# Mutating a nanobody against a serine hydrolase family protein

The target is a serine hydrolase family protein from *Cryobacterium frigoriphilum*.

Target sequence: MKTSTTLDDAHSIRRVVIVPGYGAAPASHWFPWLREALAESGIEAIVVELPTPNDPQTSAWQSAVRAALGTPHESTWVVTHSLGGITALRVLAAITGEWRLGGLVLVAGFTGPLAALPTLDEYLTADVDVERLAPNIGVRVLIRSDNDVFVPPLASEQLAHRLDAEIAIQPGAGHFLAEDGVTALPLVLDVLRLQLR

Starting nanobody: QVQLVESGGGLVQAGGSLRLSCAASGSFGNVYIMGWYRQAPGKQRELVATIITGIGTEYADSVKGRFTISRDNAKNTVYLQMNSLKPEDTAVYYCRHLVRIGGTYGDYWGQGTQVTVSS

Predicted starting complex, target first:
């Protein structure tokens, strides 16, 4: 009889910070499902409430994420959706001193402008040195679908390459919205539980 | 590129048994997770049973002792033996495989098979 390696290993997950994207709230999409699933395993999960979700403001969004993240630890994981990805990366990049993060899961992540969403161009202009972050993050996974109408596969794959992240594909998930039928996302939970690398 | 086809669903009286099969086809690498999920009307999809390669099996509390997951690697097939069925087990049952293909992970799901348990 085998036990899960993630549950019996030296590195346990104690808390997860969930960072939504453009236009989303803590009750959106799969975020409540993930919070409940983690709570069943004794893992604290916080879904960040981003101010003015339809009008992203760099300083305000980073402040909200930084407050929820606190001091990252190897037992801390961050799960992001869409625009929340670059937001979390910016917060991590701004940390001074030594830090560790147990893992980072980027669902439909990207860092550059999207032709389908030009209203985000201004938010996306600030550079972030993604490559510098990888050594501080234990497990790095980007999840994409094969039919996202907003984020081209290349945009997500370029981010995964820069972050030296594993790529996992969820066919048919669109942009991972409730409107795409995505109100649960077991793949994220498996990445966390098994620490897929 | 990977297709999952479930079979074995149907109507059964409470206390009865069914065996679900899920055949996988296509070109793929290692299968990391083979599993069964279910979704009843108006509810979210929930885990029933999984085999996690190199780790073991896991069951939802509601099915422990009644359901058994197994696999036949030669046939690329995973099974769910369901005994002592209850009306609460009524749902669409989905097969799921998490595989590694060409340096990425792929999370594949079947179309689902209906299981209906009458009292």
């Amino acid at each position: 009889m085998k036990t899960s390696t993630t549950l019996d290993d030296a590195h346990s997950i104690r808390r997860v910070v969930i960072v939504p994207g453009y236009g989303a709230a803590p009750a959106s999409h799969w975020f409540p499902w993930l919070r409940e699933a983690l709570a069943e395993s004794g893992i604290e999960a916080i879904v960040v409430e981003l101010p003015t979700p339809n009008d992203p403001q760099t300083s305000a969004w980073q402040s909200a994420v930084r407050a929820a993240l606190g001091t990252p630890h190897e037992s801390t994981w961050v799960v992001t959706h869409s625009l929340g990805g670059i937001t979390a990366l910016r917060v991590l990049a701004a940390i001074t001193g030594e830090w560790r993060l147990g893992g980072l899961v980027l669902v439909a992540g990207f860092t550059g402008p999207l032709a389908a969403l030009p209203t985000l161009d201004e938010y996306l202009t600030a550079d972030v040195d993604v490559e510098r972050l990888a050594p501080n993050i234990g497990v790095r996974v980007l999840i994409r679908s094969d039919n996202d109408v907003f984020v081209p596969p290349l945009a997500s794959e370029q981010l995964a390459h820069r972050l030296d992240a594993e790529i996992a594909i969820q066919p048919g998930a669109g942009h991972f919205l409730a409107e795409d039928g995505v109100t649960a996302l077991p793949l994220v939970l498996d990445v966390l539980r098994l620490q897929l690398r | 590129q990977v297709q999952l086809v479930e079979s074995g669903g149907g109507l059964v009286q409470a206390g009865g048994s069914l065996r679900l099969s899920c055949a996988a086809s296509g070109s793929f690498g290692n299968v990391y997770i083979m599993g069964w999920y279910r979704q009843a009307p108006g509810k979210q999809r929930e885990l029933v049973a999984t085999i996690i390669t190199g780790i073991g099996t896991e069951y939802a509390d509601s099915v422990k002792g009644r359901f058994t997951i197994s696999r036949d690697n030669a046939k690329n097939t995973v099974y769910l033996q369901m005994n002592s069925l209850k009306p609460e087990d009524t749902a669409v049952y989905y097969c799921r495989h998490l595989v590694r293909i060409g340096g990425t992970y792929g999370d594949y799901w079947g179309q689902g098979t209906q299981v209906t348990v009458s009292s």

Every structure and outcome here comes from computational prediction rather than from measurement.

## 1. Tyr105→Trp, Asp107→Glu, Tyr108→Leu

In the nanobody's CDR3, Tyr105 makes backbone hydrogen bonds with target Ile167 and Ile169, Asp107 makes another with target Ile169, and Tyr108 rests on target Pro171. Owing to these mutations, the predicted complex weakens greatly. No reliable pose emerges, so the damage cannot be traced to one residue.

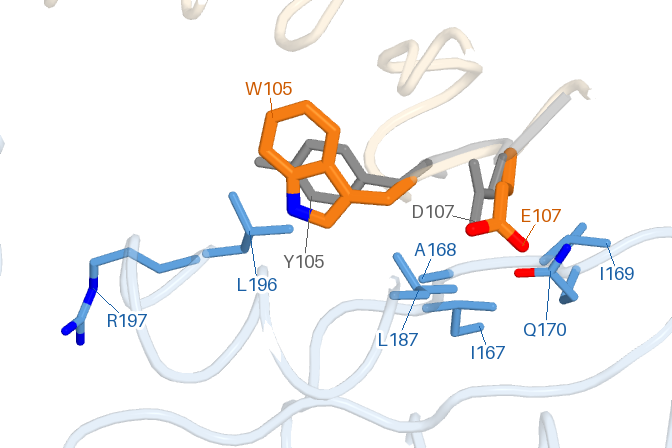
Tyr105→Trp and Asp107→Glu overlaid on the parent pose, with old side chains gray, new ones orange and target residues, including Ile167 and Ile169, blue. The close-ups each come from a single predicted structure, whose polar contacts are dashed; the description keeps to bonds found in a majority of the models.

## 2. Ile33→Phe, Gly56→Asn, Gly106→Ala

Ile33 in CDR1 lies against target Asp190 and Leu194, Gly56 in CDR2 has no stable partner, and Gly106 in CDR3 grazes target Ile169. The computed consequence for complex formation is a large loss. The mutant cannot be placed confidently. Phenylalanine might crowd the target helix, or either glycine might supply needed flexibility.

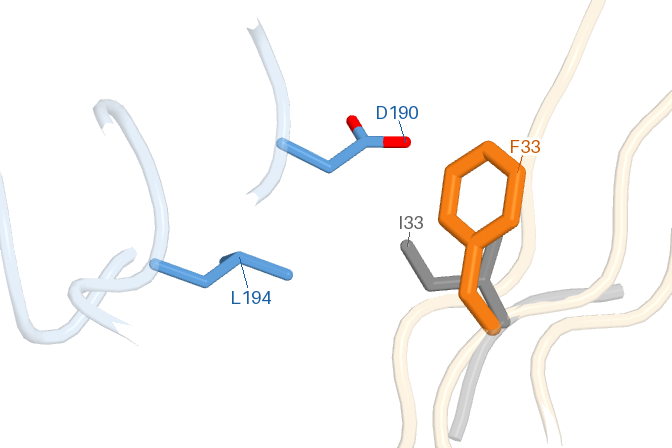
Ile33→Phe overlaid on the parent pose, beside target Asp190 and Leu194.

## 3. Asp107→Ala

Besides its backbone bond, the binder's Asp107 contacts target Gln170 and Leu187. The sequence containing alanine is predicted to bind far more loosely, with no dependable pose. Alanine can make the same backbone bond, so the position probably needs more side chain than a methyl group.

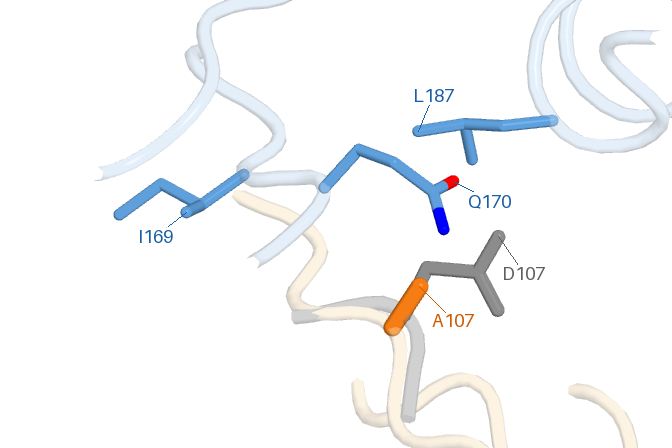
Asp107→Ala overlaid on the parent pose, near target Ile169, Gln170 and Leu187.

## 4. Thr104→Ser

Thr104 in CDR3 leans on target Ile167. Prediction places this mutant about level with the parent sequence, which is retained. Serine keeps the contact, suggesting that threonine's methyl adds little. Contacts elsewhere with target Trp33 and Leu187 disappear at no evident cost.

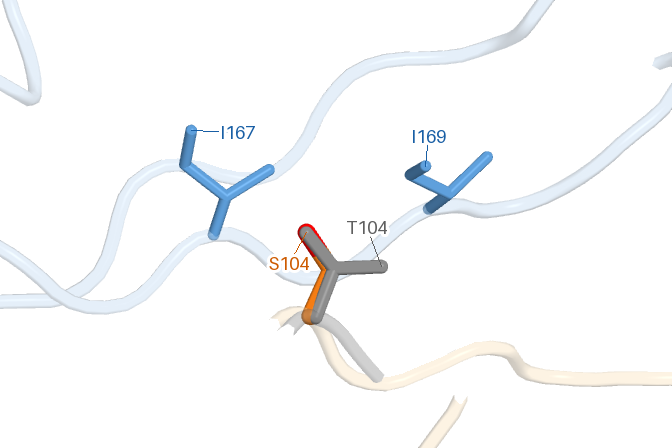
Thr104→Ser beside target Ile167 and Ile169.

## 5. Ile33→Lys, Tyr105→Arg, Asp107→Asn

The binder's Ile33 meets the target helix, while Tyr105 and Asp107 pair with the target strand, the tyrosine also covering target Ala168 and Leu196. With these mutations, the modelled complex weakens sharply, and its pose is uncertain. Placing two positive charges against partly hydrophobic surface is a plausible cause.

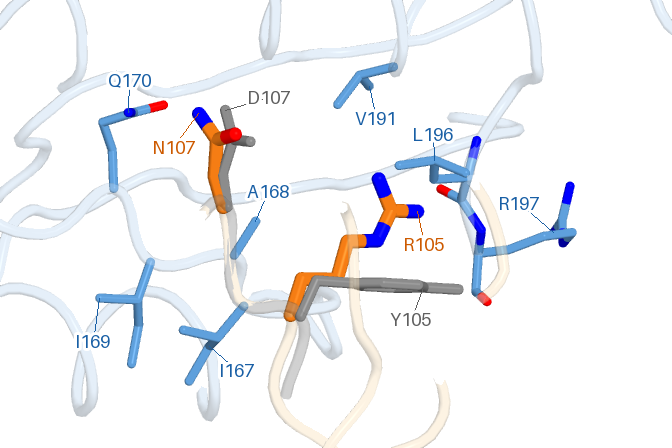
Tyr105→Arg and Asp107→Asn overlaid on the parent pose, near target Ala168, Gln170 and Leu196.

## 6. Leu98→Val, Arg100→Pro

In CDR3, Leu98 touches target Leu187, and Arg100 forms a salt bridge with target Glu166. The predicted result is a large loss, without a trustworthy pose. Proline cannot form that bridge and may distort the loop, though the shorter valine could also contribute.

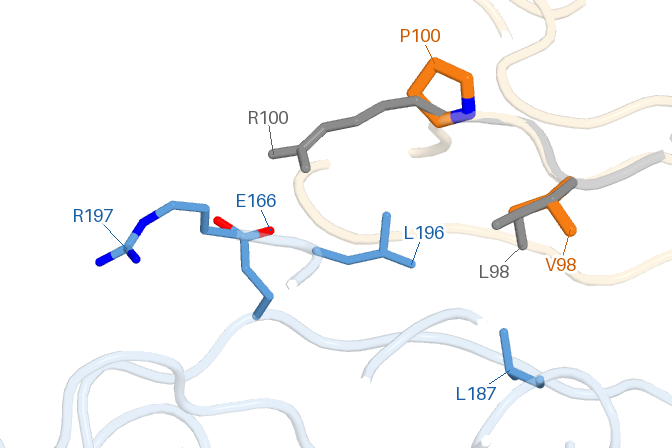
Leu98→Val and Arg100→Pro overlaid on the parent pose, near target Glu166 and Leu187.

## 7. Ile52→Thr, Thr104→Tyr

The parent is still the starting sequence, where CDR2's Ile52 contacts target Leu194 and CDR3's Thr104 contacts target Ile167. The sequence containing both mutations is predicted to bind more tightly and becomes the parent. Thr52 only brushes target Leu194, whereas Tyr104 spans target Ile167 and Ile169. The ring's wider coverage is the likelier benefit, but neither mutation is tested alone.

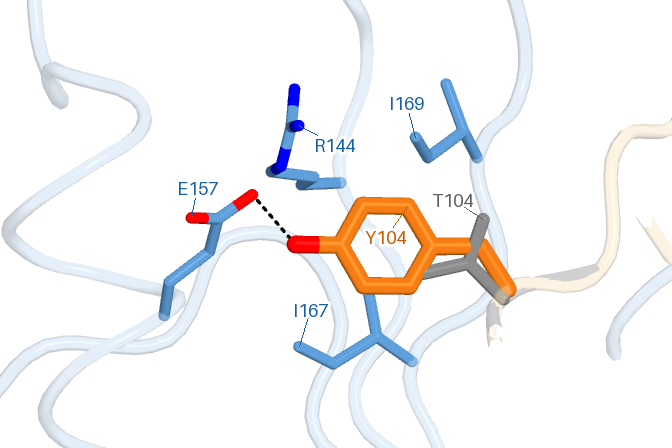
Thr104→Tyr among target Arg144, Glu157, Ile167 and Ile169.

## 8. Asp107→Val

The binder's Asp107 holds a carboxylate against target Gln170 and Leu187. Prediction ranks valine above the parent sequence, and it is carried forward. It keeps the backbone bond to target Ile169 and the Gln170 contact. Elsewhere, binder Thr52 settles onto target Leu194 and Tyr105 onto target Glu166, while some other contacts lapse. Valine probably suits strand pairing, offering the β-branching and bulk that alanine lacks without aspartate's charge.

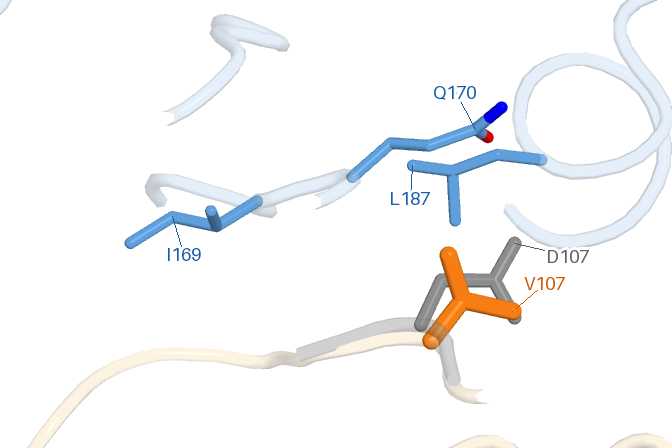
Asp107→Val beside target Ile169, Gln170 and Leu187.

## 9. Tyr104→Val, Gly106→Asp, Val107→Leu

In the parent sequence, Tyr104 now also hydrogen-bonds to target Glu157, while Gly106 skims target Ile169 and Val107 pairs with its backbone. Owing to these mutations, the predicted complex weakens greatly. The nanobody shifts, bringing Leu107 onto target Asp121 and Val104 near target Thr125. Removing the ring and adding a charge beside hydrophobic surface may together undo the strand pairing.

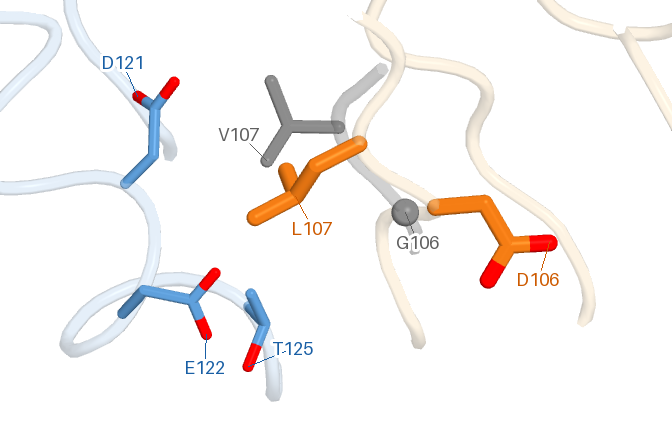
Val107→Leu and Gly106→Asp near target Asp121, Glu122 and Thr125, with the parent overlaid on the mutant's pose.

## 10. Thr52→Ile, Tyr104→Asp

Binder Thr52 sits on target Leu194, and Tyr104 reaches target Glu157, Ile167 and Ile169. The computed consequence is a large loss. Ile52 contacts target Arg193 and Leu194, and Asp104 still meets both target isoleucines. Since the starting design tolerates Ile52, suspicion falls on aspartate, which suits a hydrophobic patch poorly and may repel Glu157.

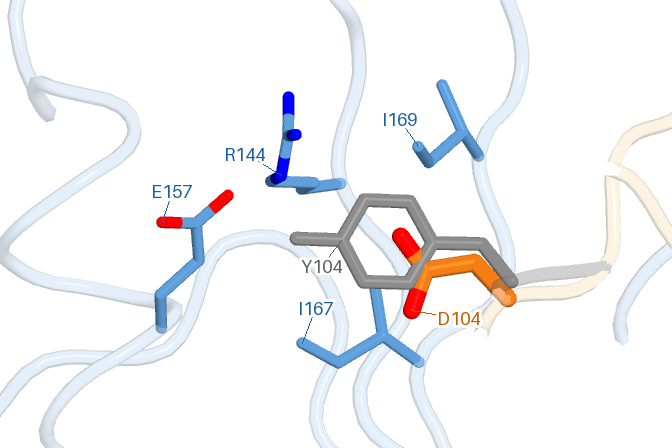
Tyr104→Asp among target Arg144, Glu157, Ile167 and Ile169.

## 11. Thr52→Phe, Tyr105→Ile, Val107→Ile

Binder Thr52 touches target Leu194, while Tyr105 and Val107 hold the backbone of the target strand. This mutant is expected to bind far more loosely. It docks differently, with Phe52 around target Leu154 and both isoleucines on target Pro113 and Thr125. Crowding at 52 or loss of the ring at 105 could spoil the original fit.

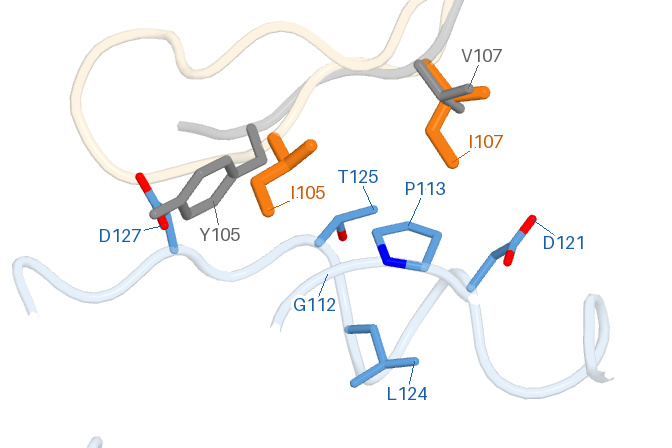
Tyr105→Ile and Val107→Ile near target Pro113, Asp121 and Thr125, with the parent overlaid on the mutant's pose.

## 12. Thr53→Ile

Thr53 in CDR2 makes only glancing contact with target Leu194. The calculation places the mutant above the parent sequence, so isoleucine stays. Its contact is just as marginal, leaving the gain unexplained.

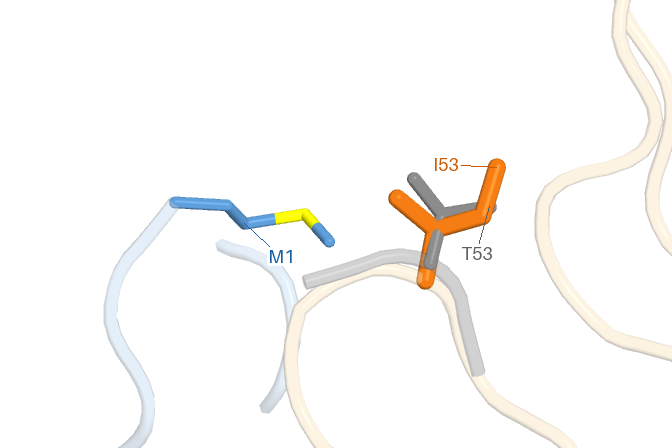
Thr53→Ile, shown with target Met1.

## 13. Asn30→Gly, Arg100→Tyr

Asn30 in CDR1 has no consistent partner, while binder Arg100 pairs with target Glu166. With these mutations, the predicted complex weakens. Gly30 remains free and Tyr100 hardly reaches the glutamate. The missing salt bridge probably outweighs new contacts elsewhere with target Glu157, Thr183 and Arg193.

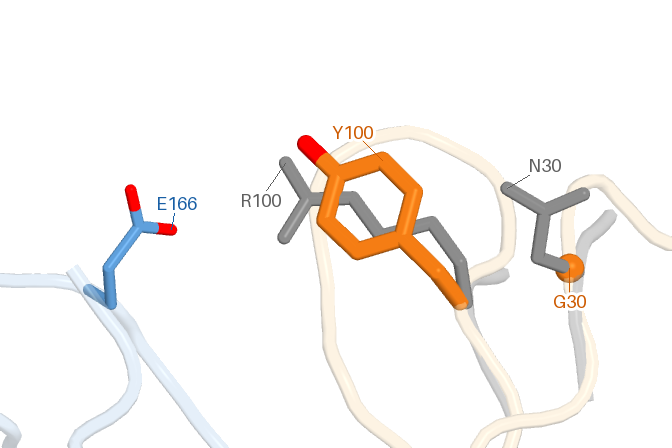
Arg100→Tyr and Asn30→Gly, shown with target Glu166.

## 14. Glu58→Asp

Glu58 in CDR2 forms a salt bridge with target Arg193. The predicted consequence of shortening it is a loss. Yet the bridge survives, and binder Tyr37 and Ile55 gain contacts with target Pro186 and Arg193, respectively, so the contacts do not account for the result.

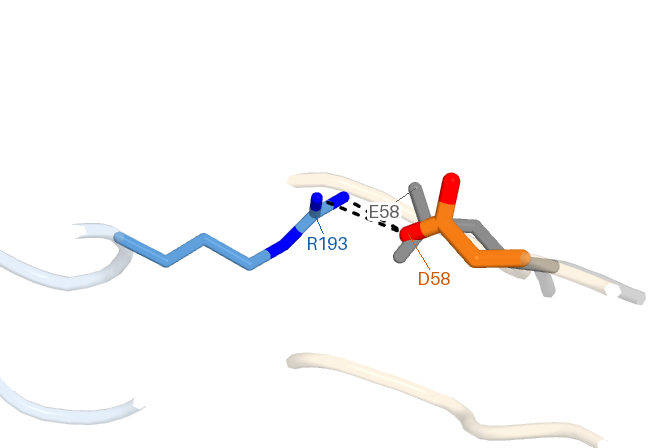
Glu58→Asp opposite target Arg193.

## 15. Asn30→Gly, Glu58→Asp, Gly106→Val

In the parent sequence, Asn30 is unengaged, Glu58 pairs with target Arg193, and Gly106 scarcely reaches target Ile169. The sequence containing all three mutations is predicted to bind more tightly and becomes the parent.

Val106 lies against target Ile169 and Pro171, while binder Tyr108 leaves that proline. Asp58 keeps its bridge, and Gly30 has no steady partner. Because Glu58→Asp loses alone and Asn30→Gly appears in a losing pair, valine's added hydrophobic packing is the likeliest explanation, although the mutations may depend on one another.

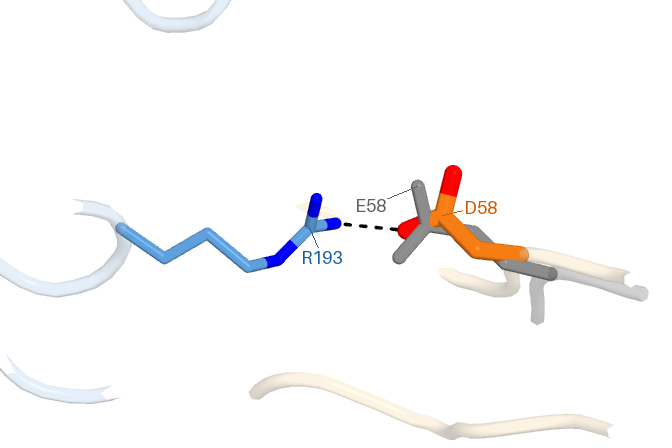
Glu58→Asp in the triple mutant, beside target Arg193.

## 16. Ile55→Asn

Ile55 in CDR2 rests against target Arg193. Prediction puts the mutant roughly level with the parent sequence, which is kept. Asn55 makes no lasting contact and the binder's Asp58 loses its salt bridge, but binder Thr50 now hydrogen-bonds to that arginine. This exchange, with new packing on target Leu187 and Leu194, may compensate.

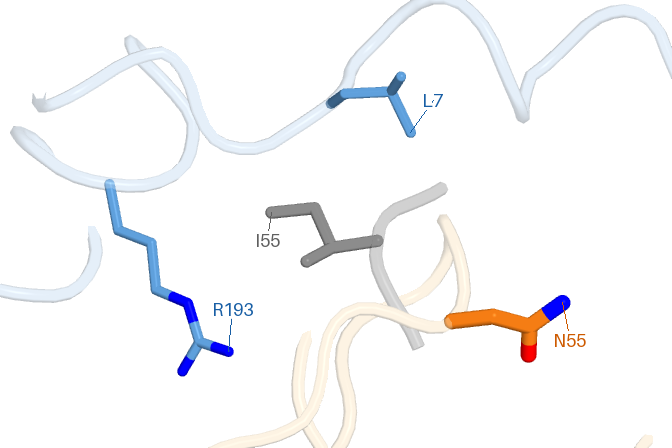
Ile55→Asn, shown with target Leu7 and Arg193.

## 17. Tyr105→Trp, Val107→Ile

Alongside their backbone bonds, binder Tyr105 contacts target Glu166, Ala168 and Leu196, and Val107 now touches target Leu187. Owing to these mutations, the modelled complex weakens. The backbone bonds persist, Trp105 hydrogen-bonds to target Glu166, and Ile107 adds target Gln170, so the contacts offer no clear cause. The larger side chains may simply fit less comfortably.

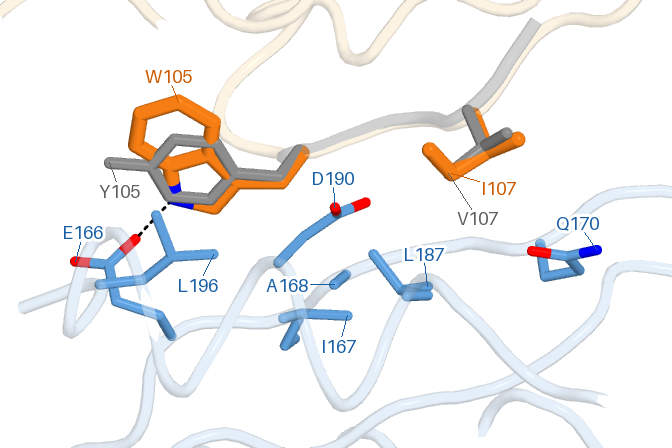
Tyr105→Trp and Val107→Ile near target Glu166, Gln170, Leu187 and Leu196.

## The resulting design and the target's preferences

Mutant 15 is the best design, predicted to bind far better than the start. It carries Asn30→Gly, Ile52→Thr, Thr53→Ile, Glu58→Asp, Thr104→Tyr, Gly106→Val and Asp107→Val.

Final nanobody: QVQLVESGGGLVQAGGSLRLSCAASGSFGGVYIMGWYRQAPGKQRELVATITIGIGTDYADSVKGRFTISRDNAKNTVYLQMNSLKPEDTAVYYCRHLVRIGGYYVVYWGQGTQVTVSS

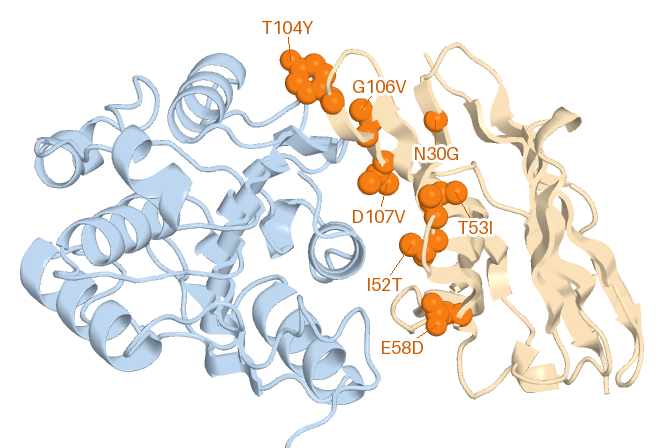
The whole final complex, with the target pale blue, the binder pale orange and side chains that differ from the start as orange spheres.

The predictions favor a CDR3 that pairs with the backbone of target Ile167 and Ile169 through binder positions 105 and 107. Along this stretch they prefer tyrosine at 104, covering both isoleucines and reaching target Glu157, tyrosine at 105, and compact hydrophobic valines at 106 and 107.

Around this core, the favored design has three salt bridges: binder Arg96 to target Asp190, binder Arg100 to target Glu166, and an acid at binder position 58 to target Arg193. The nanobody's Ile33, Tyr37, Thr52 and replaceable Ile55 cover the target's helical surface, while its Gln44 hydrogen-bonds to target Thr183.

The predictions argue against alanine at binder position 107 and against Glu58→Asp on its own. Less certainly, since these mutations come in combinations, they disfavor an acid at 104 or 106, phenylalanine at 52, and replacing the binder's Ile33, Arg100 or Tyr105.